User: What surface of the target does this minibinder cover?

Expert: The target is a MobA/VirD2-like nuclease domain-containing protein from Schaedlerella arabinosiphila. The binder covers a helical face with both hydrophobic and charged side chains, plus neighbouring loops. All structures and binding outcomes here are computed, with no experiment behind them.

User: Here are the sequences.

Target: MKKERLCKNINVNGYDNPDAIDKTIGYIYRTNDKSPLPIYCYGCIEWPPTYDRLIKEYHLVRETSQTNTSDQQLMHFIISFNIPVQNVTEIHFHFSDDIAKLFCNEYQICYSYHTDNGHPHFHYIVSTTSYIDGKPFLSNDRMSCYESQIYSLANTYGFIFLLERVVENV

Starting binder: MREAYPAPPIRNVDFSVKLARRFREEALREGEDLTILLYMPLNDPKGRELVRRLRAEGFEVRIVEL

The predicted pose of the binder on its target:
Amino acid sequence: MKKERLCKNINVNGYDNPDAIDKTIGYIYRTNDKSPLPIYCYGCIEWPPTYDRLIKEYHLVRETSQTNTSDQQLMHFIISFNIPVQNVTEIHFHFSDDIAKLFCNEYQICYSYHTDNGHPHFHYIVSTTSYIDGKPFLSNDRMSCYESQIYSLANTYGFIFLLERVVENV
Amino acid sequence: MREAYPAPPIRNVDFSVKLARRFREEALREGEDLTILLYMPLNDPKGRELVRRLRAEGFEVRIVEL
């Protein structure tokens, strides 16, 4: 039985400033660095994706919505593997991509692979505006549904979450 | 050539048309017109309506069968 431990961090608050999309997408792809990271995304409207197109797409979907009045512009979460970086395989990348696919029928999602801090981890940026109909990311119940699907998906890969921490800002 | 795409499912044709117009305006401002790449089952009624409405407005639409 192969069980690998995961840690998950979800930060669903604190992304309500006007430049949150620009700064957070720029951060996960390290666009100010010498070697920016490759784009992985679903719900990509223009092809091929670039950092600027991805940022514009998130903004344009949000601007086109007539029903999303929330200031929260994105959801950012991290999936970390409790293994050395050299032990990462295709299975970890397939799992990480399948996580993104859970969202893409409704929301734009992009993600990147990071190896800093000694642990392999994936950053996910999810738009809070549906690119299907412009409706907002509605509730804690909606996120709980996605979290349940992530846990179920992890189990099919033989992965277990160690601890779950949710950071809430008031 | 710039290409764009709505992911399935297509549930709100009016919103999809609004979104396509916004992306076309942006592409034209940058000196390119937009081709819509629509990933859909060929028998999807809302997808067919979206294609019809986009082509009526002069969009180039290519269907990629799912």
């Amino acid at each position: 039985m192969k069980k690998e431990r995961l840690c998950k961090n979800i930060n669903v608050n604190g992304y309500d400033n006007p430049d949150a999309i620009d700064k957070t997408i720029g951060y996960i792809y390290r666009t100010n660095d010498k070697s920016p990271l490759p784009i992985y995304c679903y719900g990509c409207i223009e092809w091929p994706p670039t950092y600027d197109r991805l940022i514009k797409e998130y903004h344009l979907v949000r601007e086109t919505s007539q029903t999303n009045t929330s200031d929260q512009q994105l959801m950012h979460f991290i999936i970390s593997f409790n293994i050395p970086v050299q032990n990462v395989t295709e299975i970890h990348f397939h799992f990480s991509d399948d996580i993104a696919k859970l969202f893409c029928n409704e929301y734009q999602i992009c993600y990147s692979y990071h190896t800093d801090n000694g642990h392999p981890h994936f950053h996910y940026i999810v738009s809070t505006t549906s690119y299907i109909d412009g409706k907002p990311f509605l509730s804690n119940d909606r996120m709980s549904c996605y979290e349940s699907q992530i846990y179920s998906l992890a189990n099919t890969y033989g992965f277990i979450f160690l601890l779950e921490r949710v950071v809430e800002n008031v | 050539m710039r290409e764009a795409y709505p992911a399935p499912p297509i549930r709100n044709v009016d919103f999809s048309v609004k979104l396509a117009r916004r992306f076309r305006e942006e592409a034209l401002r940058e000196g390119e017109d937009l081709t819509i790449l629509l990933y859909m089952p060929l028998n999807d009624p809302k997808g067919r309506e979206l294609v019809r409405r986009l082509r009526a407005e002069g969009f180039e639409v290519r269907i990629v069968e799912l």

Take each variant against the template, the best design so far. Would you expect E3K to loosen the binder's hold?

Expert: No, it is predicted to tighten it, and this variant becomes the template. Both side chains, on the binder's first strand, only graze the target near Trp47. Removing a negative charge near target Glu46 may help, as may a new salt bridge from binder Glu30 to target Arg53.

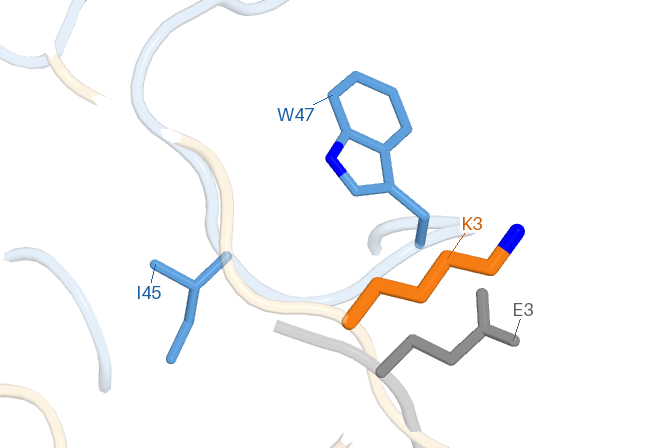
E3K near Ile45 and Trp47, with the old side chain gray, the new one orange and target residues blue. Only one of the repeated predictions is pictured each time, with dashes for its possible hydrogen bonds; the text goes by what most predictions agree on, which may be fewer bonds.

User: Is F15Y an upgrade or a downgrade for binding?

Expert: A predicted downgrade. Phe15, on the binder's first helix, nestles between target Thr64 and the loop from Tyr131 to Gly134. The added hydroxyl may be hard to accommodate, but the variant's placement is too uncertain to tell.

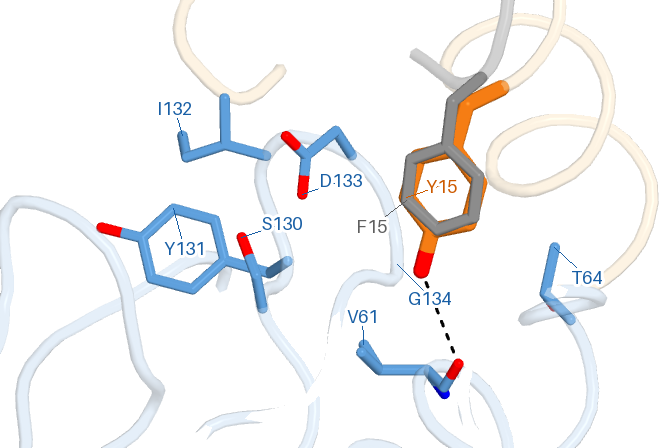
F15Y beside target Thr64 and the Ser130 to Gly134 loop.

User: Suppose someone swaps in A4E+F23L. Is that an upgrade?

Expert: No, a downgrade in the model. Binder Ala4 makes a backbone hydrogen bond with target Ile45, whereas Glu4 has no lasting contact. On the helix, Phe23 lies against target Ile45, Glu57 and Leu60, while the smaller leucine reaches only Ile45. Either loss could be responsible.

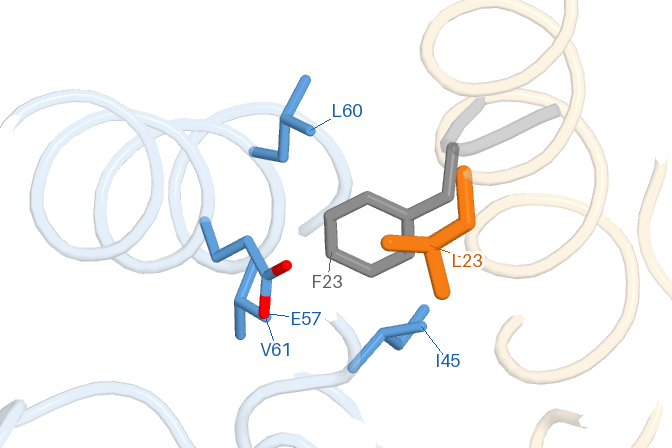
F23L with target Ile45, Glu57, Leu60 and Val61.

User: Would N12D count as affinity-maturing?

Expert: Yes, predicted affinity improves, and Asp12 joins the template. This binder loop residue rests against target Asp133 before and after. The contacts don't explain the gain, especially since two acids are now neighbours.

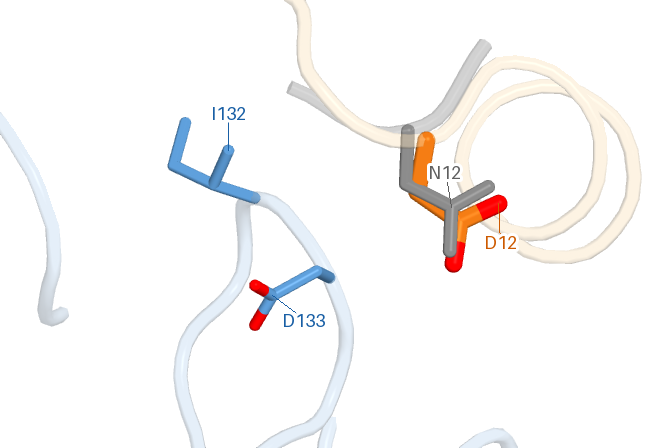
N12D next to target Ile132 and Asp133.

User: Is P6F+K18R expected to increase affinity?

Expert: Yes, an increase is expected, and both mutations are kept. On the binder's helix, Lys18 hardly reaches the target, but Arg18 hydrogen-bonds to the Thr64 backbone and leans on Gln66. On the strand, Pro6 packs against target Tyr131, while Phe6 just brushes Ile45. Binder Pro9 also gains contact with target Ile132. The arginine is an appealing explanation, but neither mutation is made alone.

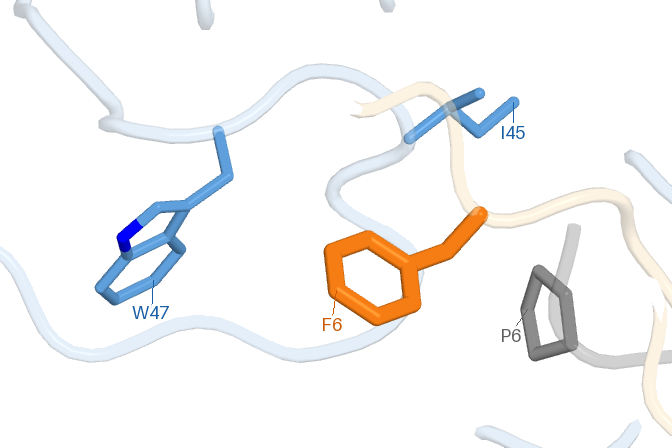
P6F near target Ile45 and Trp47, with the old binder laid onto the new pose.

User: Would you expect R11E to loosen the hold?

Expert: Yes, the predicted hold loosens greatly. Arg11, in the binder's loop, forms salt bridges with target Glu106 and Asp133. Glutamate still touches Ile132 but loses both bridges, and probably repels the acids that arginine attracts.

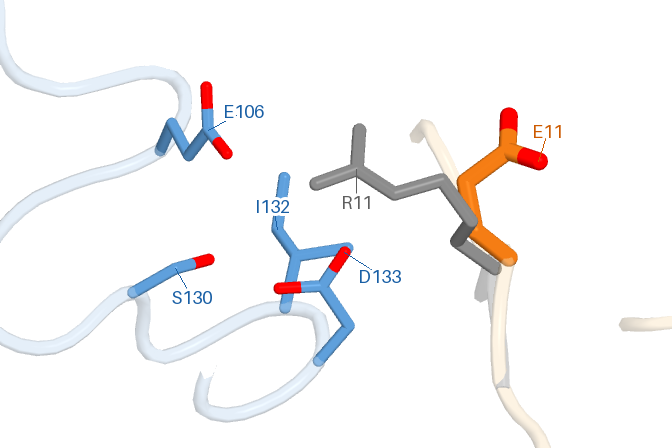
R11E among target Glu106, Ile132 and Asp133.

User: Is F15M an upgrade or a downgrade?

Expert: A large predicted downgrade. Methionine keeps the phenylalanine's contacts with target Thr64, Asp133 and Gly134 and adds Ser65, but lets go of Tyr131 and Ile132. A flexible chain seems a poor substitute for a broad, flat ring here.

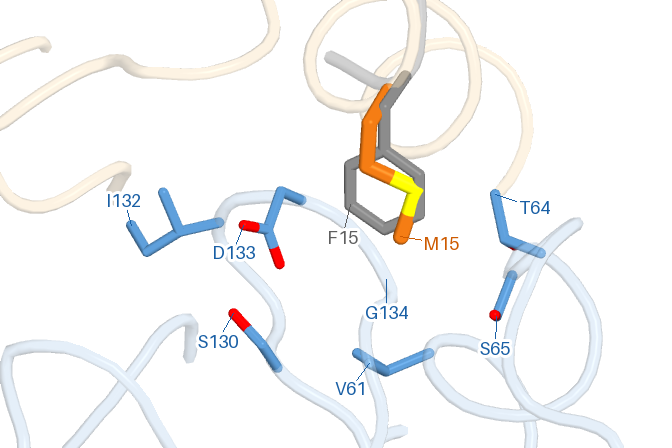
F15M with target Thr64, Ser65 and Ile132 to Gly134.

User: Suppose F15L goes in instead. Is that an upgrade?

Expert: No, modelled binding falls sharply. Of the phenylalanine's target partners, leucine retains only Thr64 and Asp133. Being hydrophobic is apparently insufficient without the ring's reach and shape.

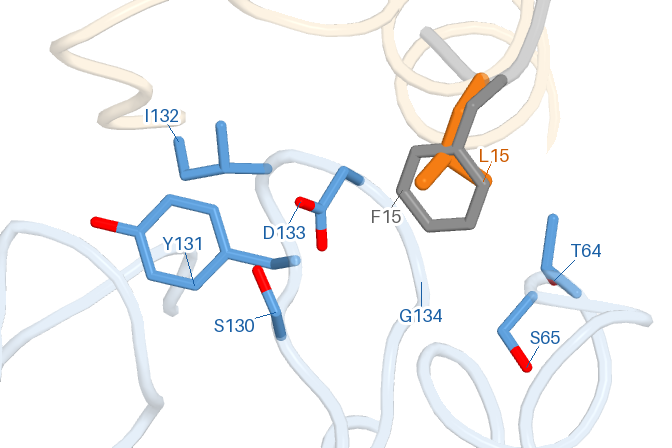
F15L between target Thr64 and the Ser130 to Gly134 loop.

User: Would L19V be considered affinity-maturing?

Expert: No, it erodes predicted affinity. Leu19, a helical turn beyond binder Phe15, touches target Val61 and Thr64. The shorter valine misses Val61, and binder Arg18 loses its hydrogen bond to Thr64, suggesting that leucine's length helps seat the helix.

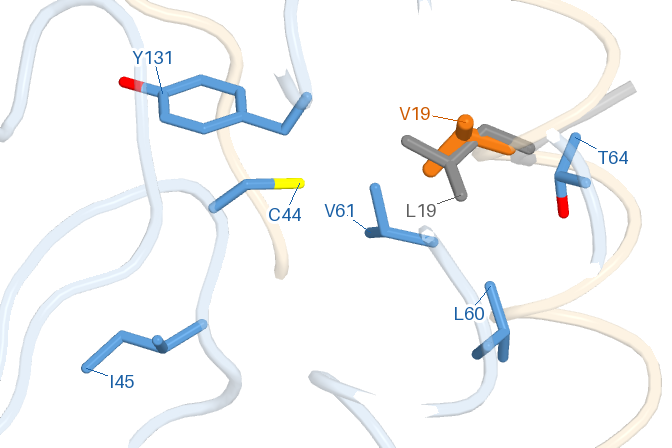
L19V facing target Leu60, Val61 and Thr64.

User: Is K3M expected to increase affinity?

Expert: No real change is expected, so Lys3 stays. Lysine only skims target Glu46 and Trp47. Met3 makes a backbone hydrogen bond with Trp47, while binder Phe23 loses contact with target Ile45. A positive charge seems unnecessary at this position.

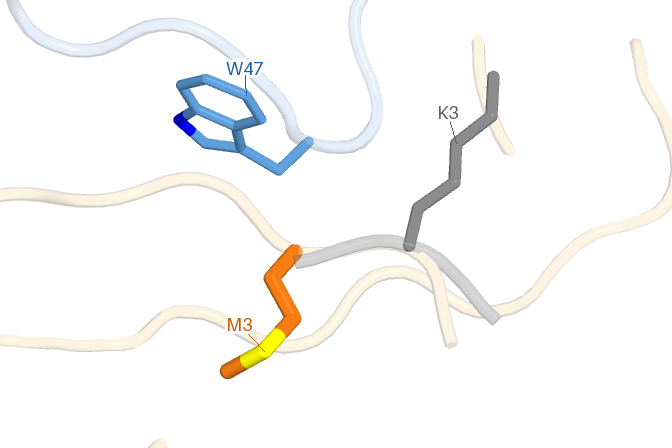
K3M beside target Trp47, with the old binder laid onto the new pose.

User: Would you expect A4V to loosen the hold?

Expert: No, the predicted hold is about the same, and Ala4 stays. In this template the alanine only just meets target Ile45. Valine packs against target Glu46, but binder Pro9 slips off target Ile132, so the changes may cancel.

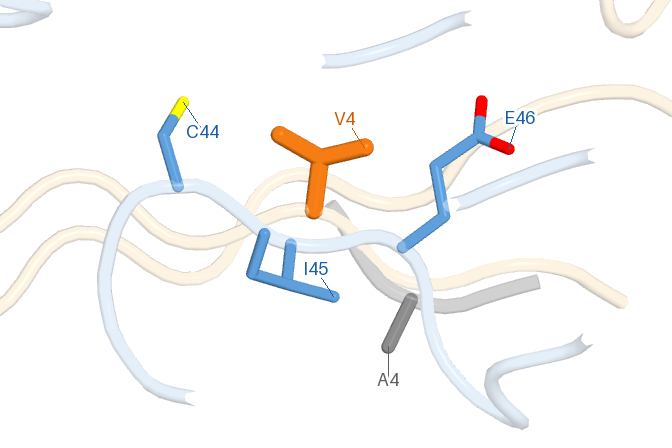
A4V near target Cys44, Ile45 and Glu46, with the old binder laid onto the new pose.

User: Is R22F an upgrade or a downgrade?

Expert: A steep downgrade, as modelled. Arg22 on the binder's helix both lies against target Leu60 and forms a salt bridge with Glu63. Phenylalanine touches Leu60 and Thr64 but cannot pair with the acid, and the extra packing apparently doesn't make up for that.

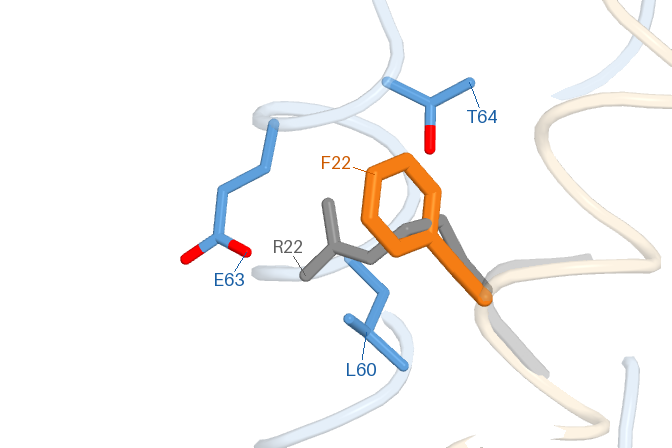
R22F with target Leu60, Glu63 and Thr64.

User: Suppose someone swaps in F15R. Is that an upgrade?

Expert: No, a large predicted downgrade. The model cannot place this variant reliably, so its contacts are unknown. Although target Asp133 is nearby, a flexible, charged chain is presumably ill suited to the niche that the phenyl ring fills.

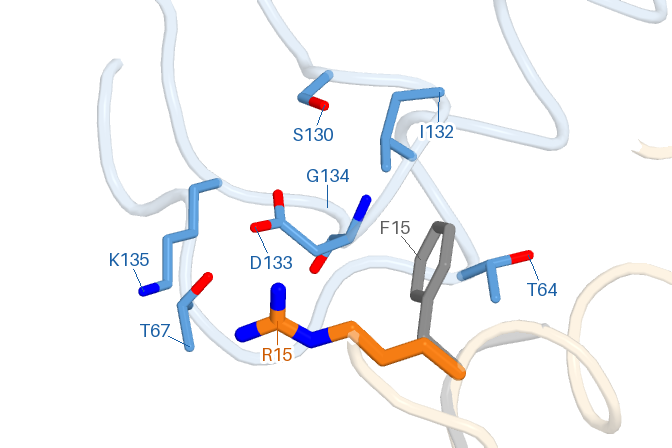
F15R near target Thr64 and Ile132 to Lys135, with the variant laid onto the earlier design's pose.

User: Would E26M count as affinity-maturing?

Expert: No, predicted affinity stays roughly flat, and Glu26 remains. Further along the binder's helix, this glutamate forms a salt bridge with target Lys56 and touches Leu60. Methionine packs against both, which may compensate for the lost charge pair.

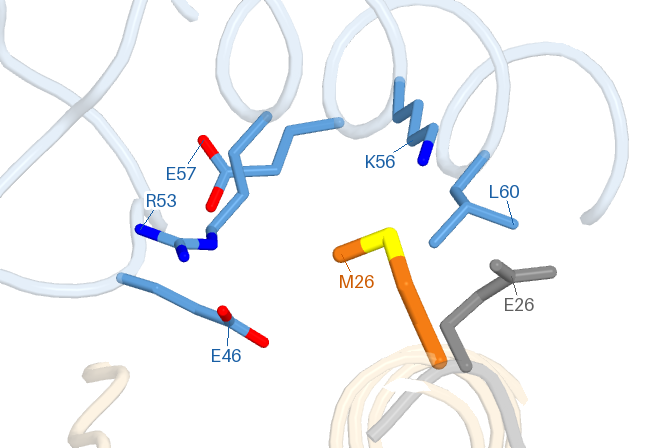
E26M near target Lys56, Glu57 and Leu60.

User: Is R18Y expected to increase affinity?

Expert: No, a decrease is expected. Tyrosine makes only glancing contact with target Thr64, giving up the arginine's hydrogen bond to that backbone and its packing on Gln66. Arginine's long reach and hydrogen-bond donors probably suit this end of the target helix.

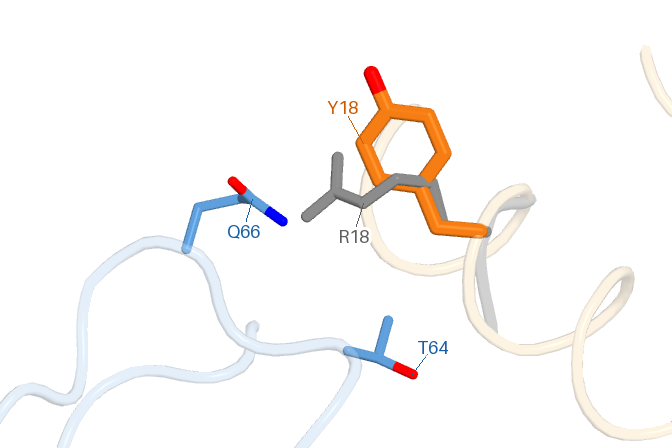
R18Y beside target Thr64 and Gln66.

User: Would you expect Y5H to loosen the hold?

Expert: No, it tightens the predicted hold considerably, and His5 enters the template. Tyr5, on the binder's first strand, scarcely meets target Ile45. His5 forms a backbone-to-backbone hydrogen bond with Ile45 and packs against Trp47. Since that bond uses no side-chain atoms, the smaller ring may help by letting the strand settle closer.

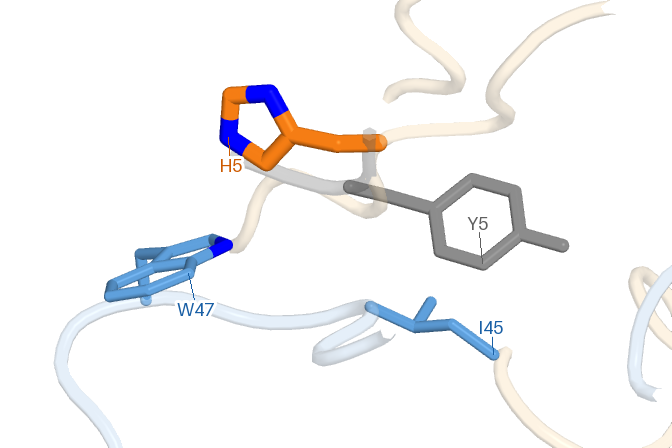
Y5H with target Ile45 and Trp47.

User: Is P9R an upgrade or a downgrade?

Expert: A major predicted downgrade. Pro9, in the binder's loop, rests on target Ile132. Arginine trades that for a salt bridge with Glu106, and binder Glu26 loses contact with target Leu60. Proline's rigidity and packing may be worth more than another charge pair.

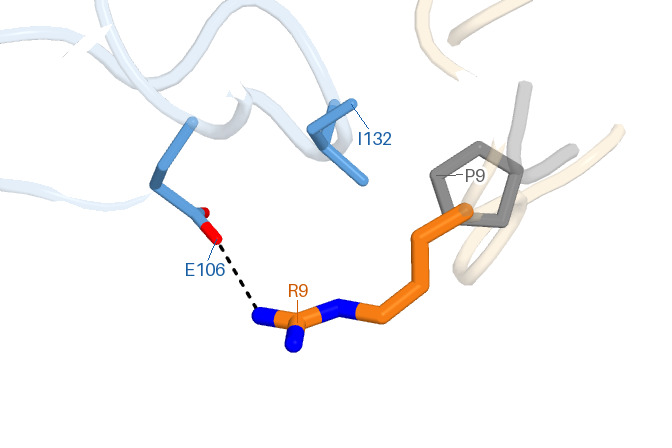
P9R near target Glu106 and Ile132.

User: Which design comes out best overall?

Expert: The one carrying E3K+Y5H+P6F+N12D+K18R. It is predicted to bind far better than the starting design, and its interface is modelled with confidence.

Final binder: MRKAHFAPPIRDVDFSVRLARRFREEALREGEDLTILLYMPLNDPKGRELVRRLRAEGFEVRIVEL

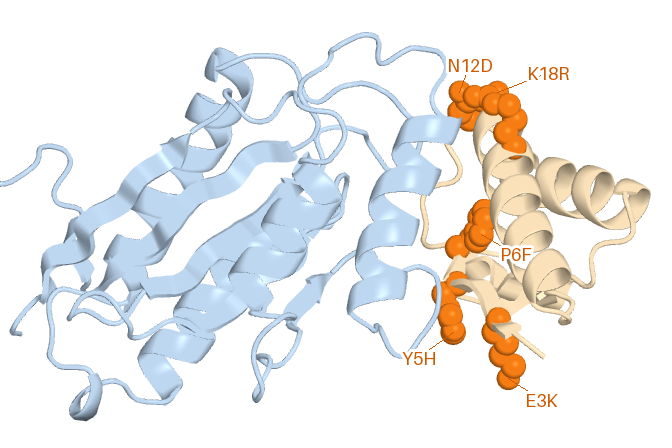
The final complex, with the target pale blue, the binder pale orange and side chains that differ from the start as orange spheres.

User: What does this target want from a binder?

Expert: The predictions favor phenylalanine at binder position 15, between target Thr64 and the Tyr131 to Gly134 loop. Tyrosine, methionine, leucine and arginine all fare worse. They also favor arginines with specific target partners: Arg11 for Glu106 and Asp133, Arg22 for Glu63, and Arg18 for the Thr64 backbone.

Binder Leu19 supplies the length to reach target Val61, and Pro9 covers Ile132. Binder Phe23 spans target Ile45 and Leu60, though its contribution is never isolated. On the strand, histidine is favored at position 5, with its backbone bonded to target Ile45 and its ring near Trp47. Aspartate is preferred to asparagine at binder position 12, for unclear reasons.

Binder positions 3, 4 and 26 tolerate some hydrophobic substitution without a predicted gain. The predictions argue against reversing the charge at 11, putting aromatic rings at 18 or 22, shortening Leu19, or giving up Pro9 for an extra salt bridge.